Scientist: The target is a thioredoxin-like protein from Aspergillaceae, and the binder is a 71-residue minibinder.
Target sequence: MTVHNTQTYHLYSYFRSTCTNRVVIAMHLKGIPVEHTYIDLGKAEHERPEFEVLNPSKSVPVLVIKDSNGNETVLTQSIGILEYLEESLPTLTPLLPPSGDAVQRARVREMVNVITNDIQPINDGRVAKRVRAIRGEA
Starting binder sequence: QSLLDKVVKAAEKVIDENGPYGDSKTKKKDKKALKELKKELKKDDDDDDDEEESPFGPLVALAVMDVVFIQ
The structures and the reported effects on binding are plausible, but all of them are computed predictions, not measurements.

Scientist: The first design makes two mutations to the starting binder, Q1M in the N-terminal loop and T26E in helix 2. What do they do to the binder's affinity for the target?

Colleague: Together they raise it, by prediction, so both carry forward into the parent. Residue 1 has no steady contact with the target as Gln or as Met. Thr26 only grazes the target's Arg16, and Glu26 is modelled in much the same place. An acid near an arginine is favourable by charge, which may be the reason, but the pair was not separated.

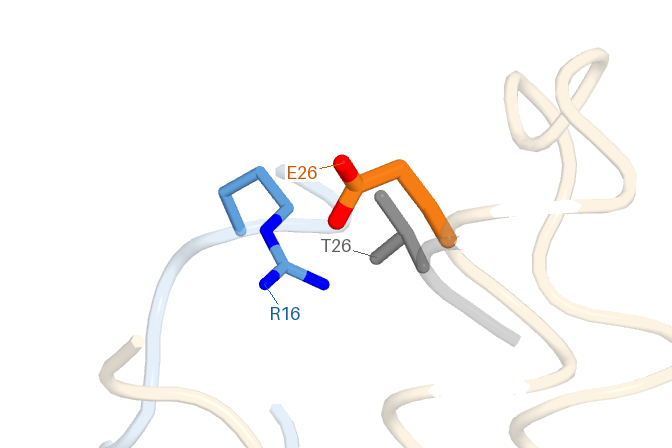
Close-up of T26E, with the old side chain in gray, the new one in orange and the target's Arg16 in blue. The close-ups each come from a single predicted structure, whose polar contacts are dashed; the text counts only contacts that most of the models share.

Scientist: Next come D66S and V67Q, neighbours in helix 3. Do they confer improved recognition of the target?

Colleague: Yes, recognition is predicted to improve, and both mutations join the parent. The contacts don't readily explain it. Asp66 has a salt bridge with the target's Arg22 and a hydrogen bond to Thr18, while Ser66 merely rests against those two residues. Position 67 moves from the target's Val127 to Ile115. Nearby, the binder's Leu62 now reaches Arg22, and its Phe69 and Gln71 reach Arg16, but Leu59 and Leu62 let go of Leu82. Those new neighbours may help make up for the lost salt bridge.

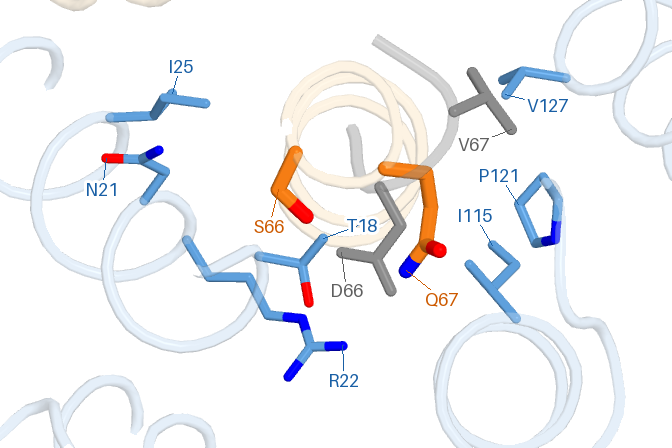
Close-up of D66S and V67Q, the old binder laid onto the new pose, with the target's Thr18, Asn21, Arg22, Ile25, Ile115, Pro121 and Val127.

Scientist: True or false: a variant with A10V in helix 1 and K43S in helix 2 would outperform the parent in binding the target.

Colleague: False, it is predicted to underperform, so the parent keeps Ala10 and Lys43. Residue 43 touches nothing steadily in either form. Ala10 sits against the target's His28 and Leu29, and Val10 adds Ile25. However, the binder's Ala11 loses its own hold on Ile25, and Glu26 loses a salt bridge with Arg16. Perhaps the larger valine crowds its neighbour, though the two mutations were tried only as a pair.

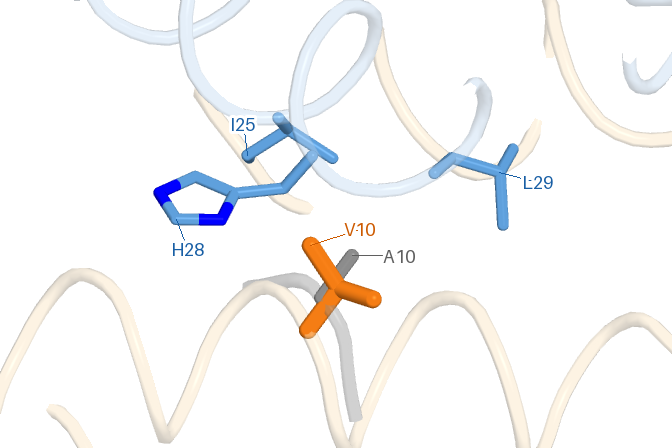
Close-up of A10V, with the target's Ile25, His28 and Leu29.

Scientist: Do A11R, in helix 1, and V64S, in helix 3, favour binding or disfavour it?

Colleague: They disfavour it strongly, according to the prediction, and the parent is unchanged. In the parent, Ala11 lies on the target's Ile25 and Val64 on Ile115, both greasy contacts. With the two mutations, the model can no longer place the binder reliably, so there are no new contacts to read. A long charged side chain in one spot and a small polar one in the other both suit such surroundings poorly. Which does more harm is unknown.

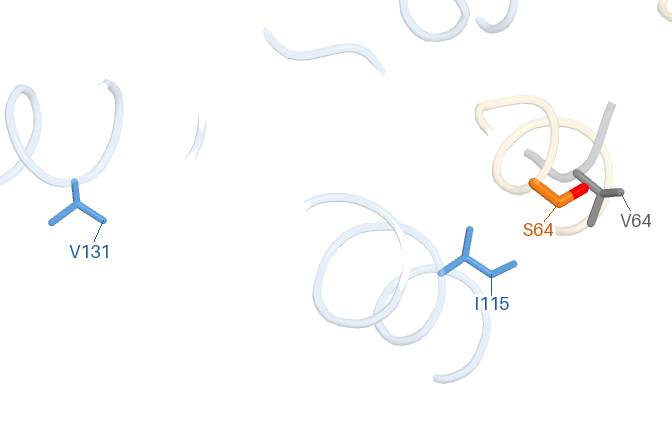
Close-up of V64S, with the target's Ile115 and Val131.

Scientist: What do E36G, in helix 2, and L59E, in helix 3, do to the binder's affinity for the target?

Colleague: They lower it in the predictions, and neither is kept. Residue 36 makes no steady contact before or after. Leu59 nestles among the target's Leu95, Leu96, Val108 and Val112. Glu59 keeps the backbone hydrogen bond with Leu95 but loses Val108. Elsewhere, the binder's Lys13 leaves His28 and Glu26 loses its salt bridge with Arg16. A likely reason is that a charged side chain sits badly among hydrophobic residues, although E36G could contribute too.

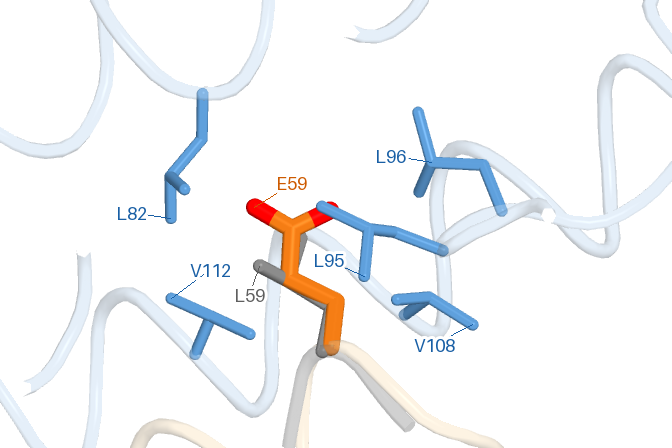
Close-up of L59E, with the target's Leu82, Leu95, Leu96, Val108 and Val112.

Scientist: Does combining V14Y in helix 1 with E40Q in helix 2 confer improved recognition of the target?

Colleague: No, recognition is predicted to worsen badly, and the parent stands. Val14 fits against the target's Asn21, Val24 and Ile25, while Glu40 forms a salt bridge with Arg135. The altered binder has no trustworthy placement, so its contacts can't be compared. Tyrosine may be too bulky for valine's place, and glutamine lacks the charge needed for a salt bridge. Either change, or both, could be responsible.

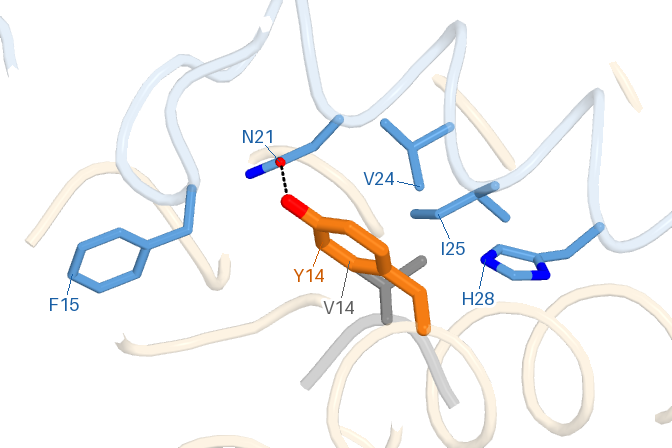
Close-up of V14Y, with the target's Phe15, Asn21, Val24, Ile25 and His28.

Scientist: True or false: the I70S variant, changed only in the loop after helix 3, would outperform the parent in binding the target.

Colleague: True, it is predicted to outperform it, and Ser70 enters the parent. This mutation is tested alone, so the gain belongs to it. Ile70 leans on the target's Thr18, whereas Ser70 just brushes Thr18 and Arg16. Less contact yet a better prediction suggests that the isoleucine was earning little there. A small polar side chain may simply be more at ease beside polar neighbours.

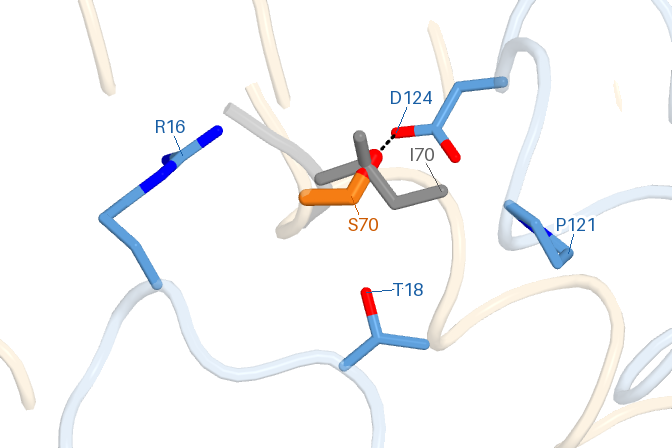
Close-up of I70S, with the target's Arg16, Thr18, Pro121 and Asp124.

Scientist: Does V7M, a single mutation in helix 1, favour binding or disfavour it?

Colleague: It disfavours it, by prediction, so Val7 remains. The contacts give no clean reason. Both side chains lie against the target's Leu29. With Met7 in place, the binder's Leu3 also reaches Leu29, Val14 reaches Asn21, and the Asn18 side chain hydrogen-bonds to the backbone of Phe15. The one listed loss is a hydrogen bond from the backbone of the binder's Val68 to Arg16. Methionine is longer and more flexible than valine, which may count against it.

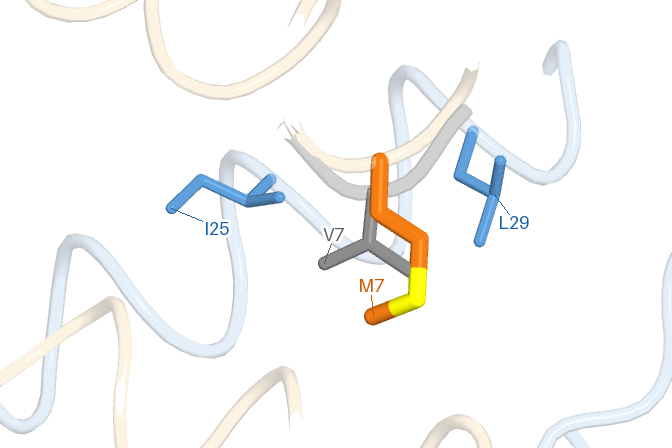
Close-up of V7M, with the target's Ile25 and Leu29.

Scientist: What does the triple change of E40Y in helix 2 with V60W and V64I in helix 3 do to the binder's affinity for the target?

Colleague: It lowers it sharply in the predictions, and the parent keeps all three original residues. Glu40 has a salt bridge with the target's Arg132, and Tyr40 has no steady contact at all. Val60 touches Val108 and Met111, but Trp60 keeps only Met111. Ile64 stays on Ile115, as Val64 does. The whole binder also settles in a shifted position. Tryptophan's bulk is a plausible cause, but three mutations together can't be untangled.

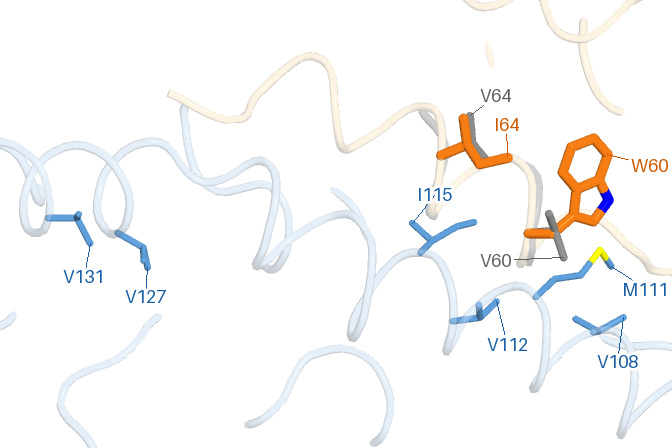
Close-up of V60W and V64I, with the target's Val108, Met111, Val112, Ile115, Val127 and Val131.

Scientist: Do Y21H, in the loop after helix 1, and P58N, in helix 3, confer improved recognition of the target?

Colleague: No, recognition is predicted to worsen, and neither is adopted. His21 meets the target's Phe15 and Tyr38 just as Tyr21 does. Pro58 rests on Leu95. Asn58 does too, while adding Leu29, a side-chain hydrogen bond to the backbone of Pro94 and a backbone one with Leu95. On contacts alone, that looks like a gain, so they don't explain the result. One possibility is that a polar asparagine pays a price for sitting by leucines.

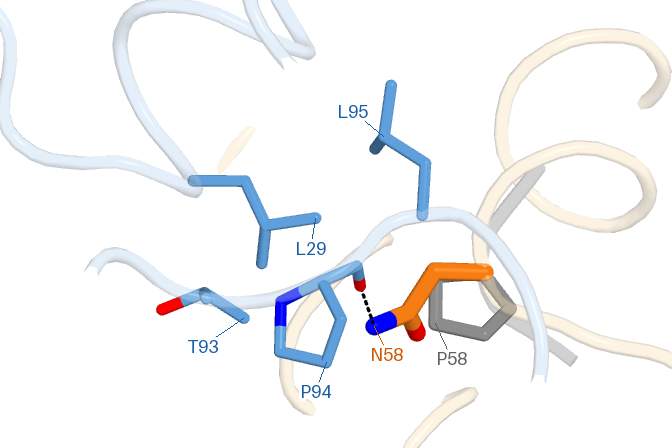
Close-up of P58N, with the target's Leu29, Thr93, Pro94 and Leu95.

Scientist: True or false: a variant with S66K, Q67R and S70G, all at the C-terminal end, would outperform the parent in binding the target.

Colleague: False, it is predicted to underperform by a wide margin, leaving the parent as it was. Ser66 touches the target's Thr18 and Arg22, and Lys66 keeps only Thr18. Arg67 trades Ile115 and Val127 for Ile134 and Arg135, with a side-chain hydrogen bond to the backbone of Ile134. Gly70 gains a backbone hydrogen bond to Thr18. Still, the binder shifts. Two added positive charges near target arginines probably repel, though the three mutations came together.

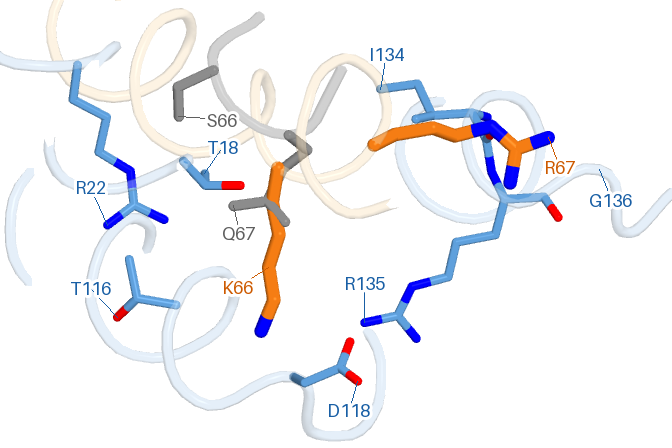
Close-up of S66K and Q67R, with the target's Thr18, Arg22, Thr116, Asp118, Ile134, Arg135 and Gly136.

Scientist: Do V14D, in helix 1, and L62F, in helix 3, favour binding or disfavour it?

Colleague: They disfavour it heavily, the predictions say, and the parent holds. Val14 lies on the target's Val24 and Ile25. Leu62 covers Arg22, Ile25, Ala26 and Leu95. Once both are changed, no reliable arrangement of the complex emerges. An acid against valine and isoleucine is a poor match and may be much of the trouble, but Phe62 can't be cleared, since the two weren't tested apart.

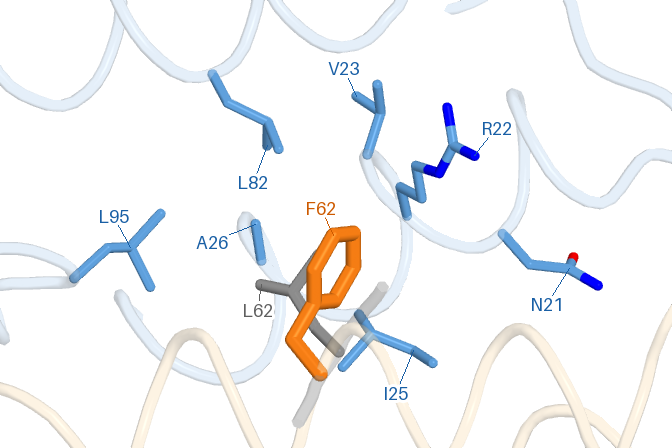
Close-up of L62F, with the target's Asn21, Arg22, Val23, Ile25, Ala26, Leu82 and Leu95.

Scientist: What do K13Q in helix 1, L41I in helix 2 and V60I in helix 3 do to the binder's affinity for the target?

Colleague: They lower it greatly, by prediction, and none is carried forward. Lys13 lies along the target's His28, and Gln13 has only a loose touch there. Residue 41 has no steady contact either way. Ile60 keeps both of Val60's partners, Val108 and Met111. The backbone hydrogen bond from the binder's Val68 to Arg16 disappears. These are small changes for so large a drop, so the contacts leave it mostly unexplained.

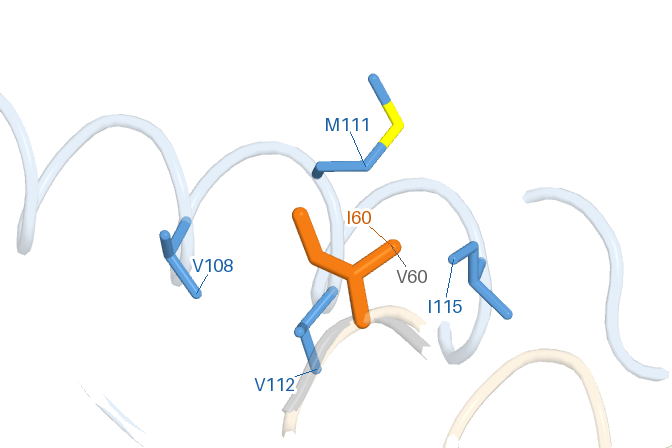
Close-up of V60I, with the target's Val108, Met111, Val112 and Ile115.

Scientist: Does pairing L41I, in helix 2, with L62K, in helix 3, confer improved recognition of the target?

Colleague: No, recognition is predicted to be far worse, and the parent is retained. Leu62 sits on the target's Arg22, Ile25, Ala26 and Leu95. The mutated binder has no dependable pose. Lysine would bring a positive charge close to Arg22 and to hydrophobic residues, a likely reason for the failure. Leu41 doesn't steadily touch the target, yet L41I can't be ruled out as a contributor.

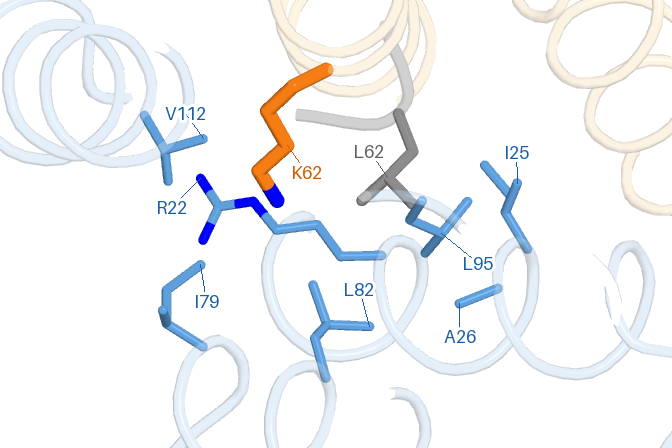
Close-up of L62K, with the target's Arg22, Ile25, Ala26, Ile79, Leu82, Leu95 and Val112.

Scientist: True or false: the variant joining Y21H, in the loop after helix 1, to V60I, in helix 3, would outperform the parent in binding the target.

Colleague: False, the two are predicted to tie, so the parent stays. His21 keeps the target's Phe15 and Tyr38, and Ile60 keeps Val108 and Met111. The binder's Val14 also reaches Asn21, and the Asn18 side chain hydrogen-bonds to the backbone of Phe15. Both replacements resemble what they replace, an aromatic for an aromatic and one branched hydrophobic for another, which fits a level result.

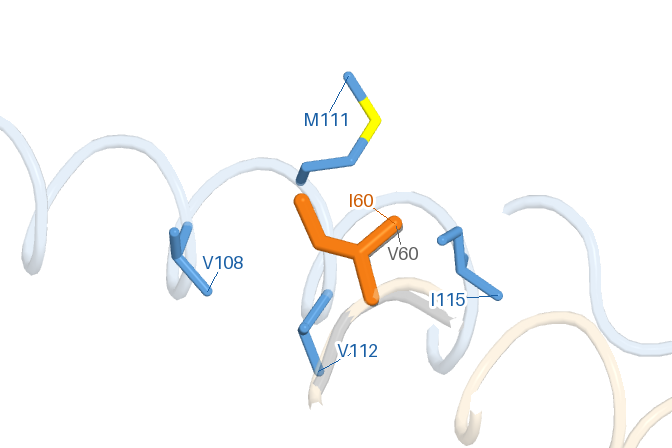
Close-up of V60I, with the target's Val108, Met111, Val112 and Ile115.

Scientist: Do K13R in helix 1 and V60I with A63L in helix 3 favour binding or disfavour it?

Colleague: They favour it, by prediction, and all three enter the parent. Arg13 stays on the target's His28, as Lys13 does. Ile60 holds Val108 and Met111 and now reaches Val112 and Ile115. Ala63 touches only Ile115, whereas Leu63 also meets Arg22 and Val112. The larger hydrophobic side chains probably cover more of this greasy patch, but the gain belongs to the trio.

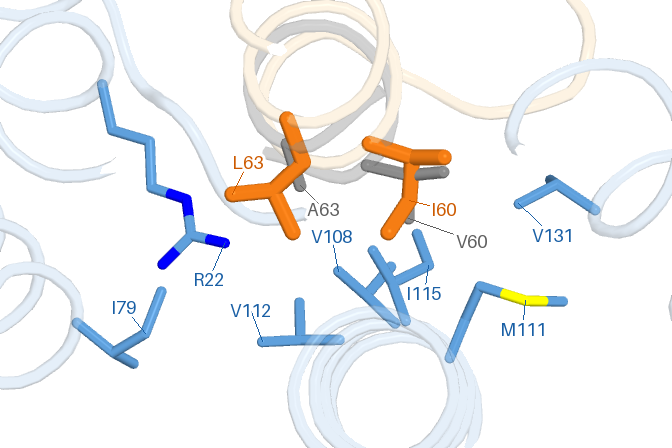
Close-up of V60I and A63L, with the target's Arg22, Ile79, Val108, Met111, Val112, Ile115 and Val131.

Scientist: What do A11L, in helix 1, and K43E, in helix 2, do to the binder's affinity for the target?

Colleague: They lower it severely in the predictions, and the parent is unchanged. Ala11 sits on the target's Ile25, while Lys43 has no steady partner. The mutated complex can't be modelled with any confidence. Leucine is hydrophobic like alanine but much larger, so lack of room at position 11 is a reasonable guess. K43E reverses a charge and may matter as well.

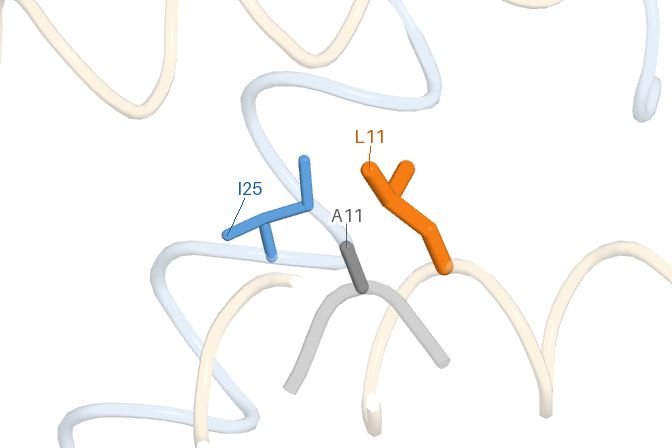
Close-up of A11L, with the target's Ile25.

Scientist: Do V14T, in helix 1, and Y21H, in the loop that follows, confer improved recognition of the target?

Colleague: No; recognition is predicted to be about the same, and the parent stands. Thr14 keeps the target's Val24 and Ile25 and adds Asn21. His21 keeps Phe15 but swaps Asp40 for Tyr38, and the binder's Leu63 reaches Ile79. Threonine is close to valine in size, which may be why it is tolerated.

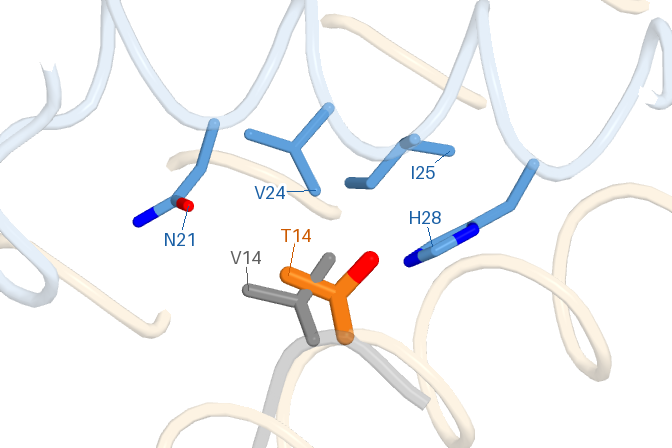
Close-up of V14T, with the target's Asn21, Val24, Ile25 and His28.

Scientist: Which design comes out best overall, and how does it compare with the start?

Colleague: The one that brought in K13R, V60I and A63L. It also carries Q1M, T26E, D66S, V67Q and I70S, and is predicted to bind far better than the starting binder.
Final binder sequence: MSLLDKVVKAAERVIDENGPYGDSKEKKKDKKALKELKKELKKDDDDDDDEEESPFGPLIALLVMSQVFSQ

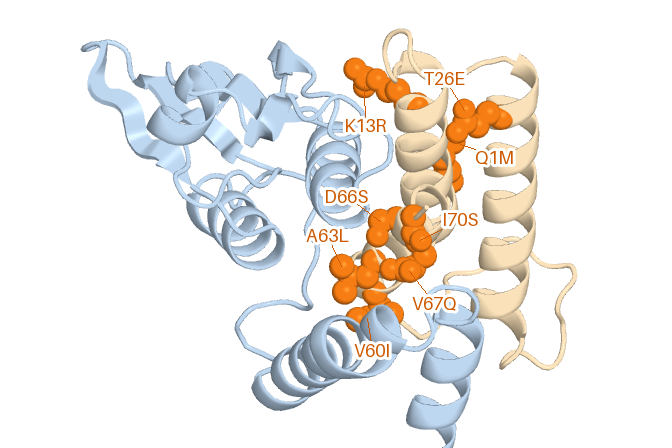
The whole final complex, target in pale blue and binder in pale orange, with the side chains that differ from the start as orange spheres.

Scientist: So what does this target want from a binder?

Colleague: The predictions favour a hydrophobic core with charged residues around it. In helix 3, Leu59, Ile60, Leu62 and Leu63 cover the target's Leu95, Val108, Met111, Val112, Ile115 and Ile25. Glutamate at 59 and lysine or phenylalanine at 62 appear only in losing designs. Position 60 accepts isoleucine in some company, but the tryptophan design fares badly. Pro58 is best left alone: P58N loses alongside Y21H, which ties in two other pairings.

Helix 1 needs a close fit against Ile25, His28 and Leu29. The predictions favour alanine at 10 and 11, valine at 7, and valine or threonine at 14. Larger side chains at 7, 10 and 11, and tyrosine or aspartate at 14, all go with losses, though only V7M was tested alone.

Around the edge, the target's arginines suit acids: Glu26 and Asp30 pair with Arg16, and Glu40 and Asp44 with Arg132. Both designs that replace Glu40 lose heavily, always with other mutations present. A basic residue at 13 seems to suit His28. Near Thr18 and Arg22, small or polar Ser66, Gln67 and Ser70 are favoured, and added positive charge is best avoided. Of these, only I70S has its benefit isolated; the rest are leads that still need separating.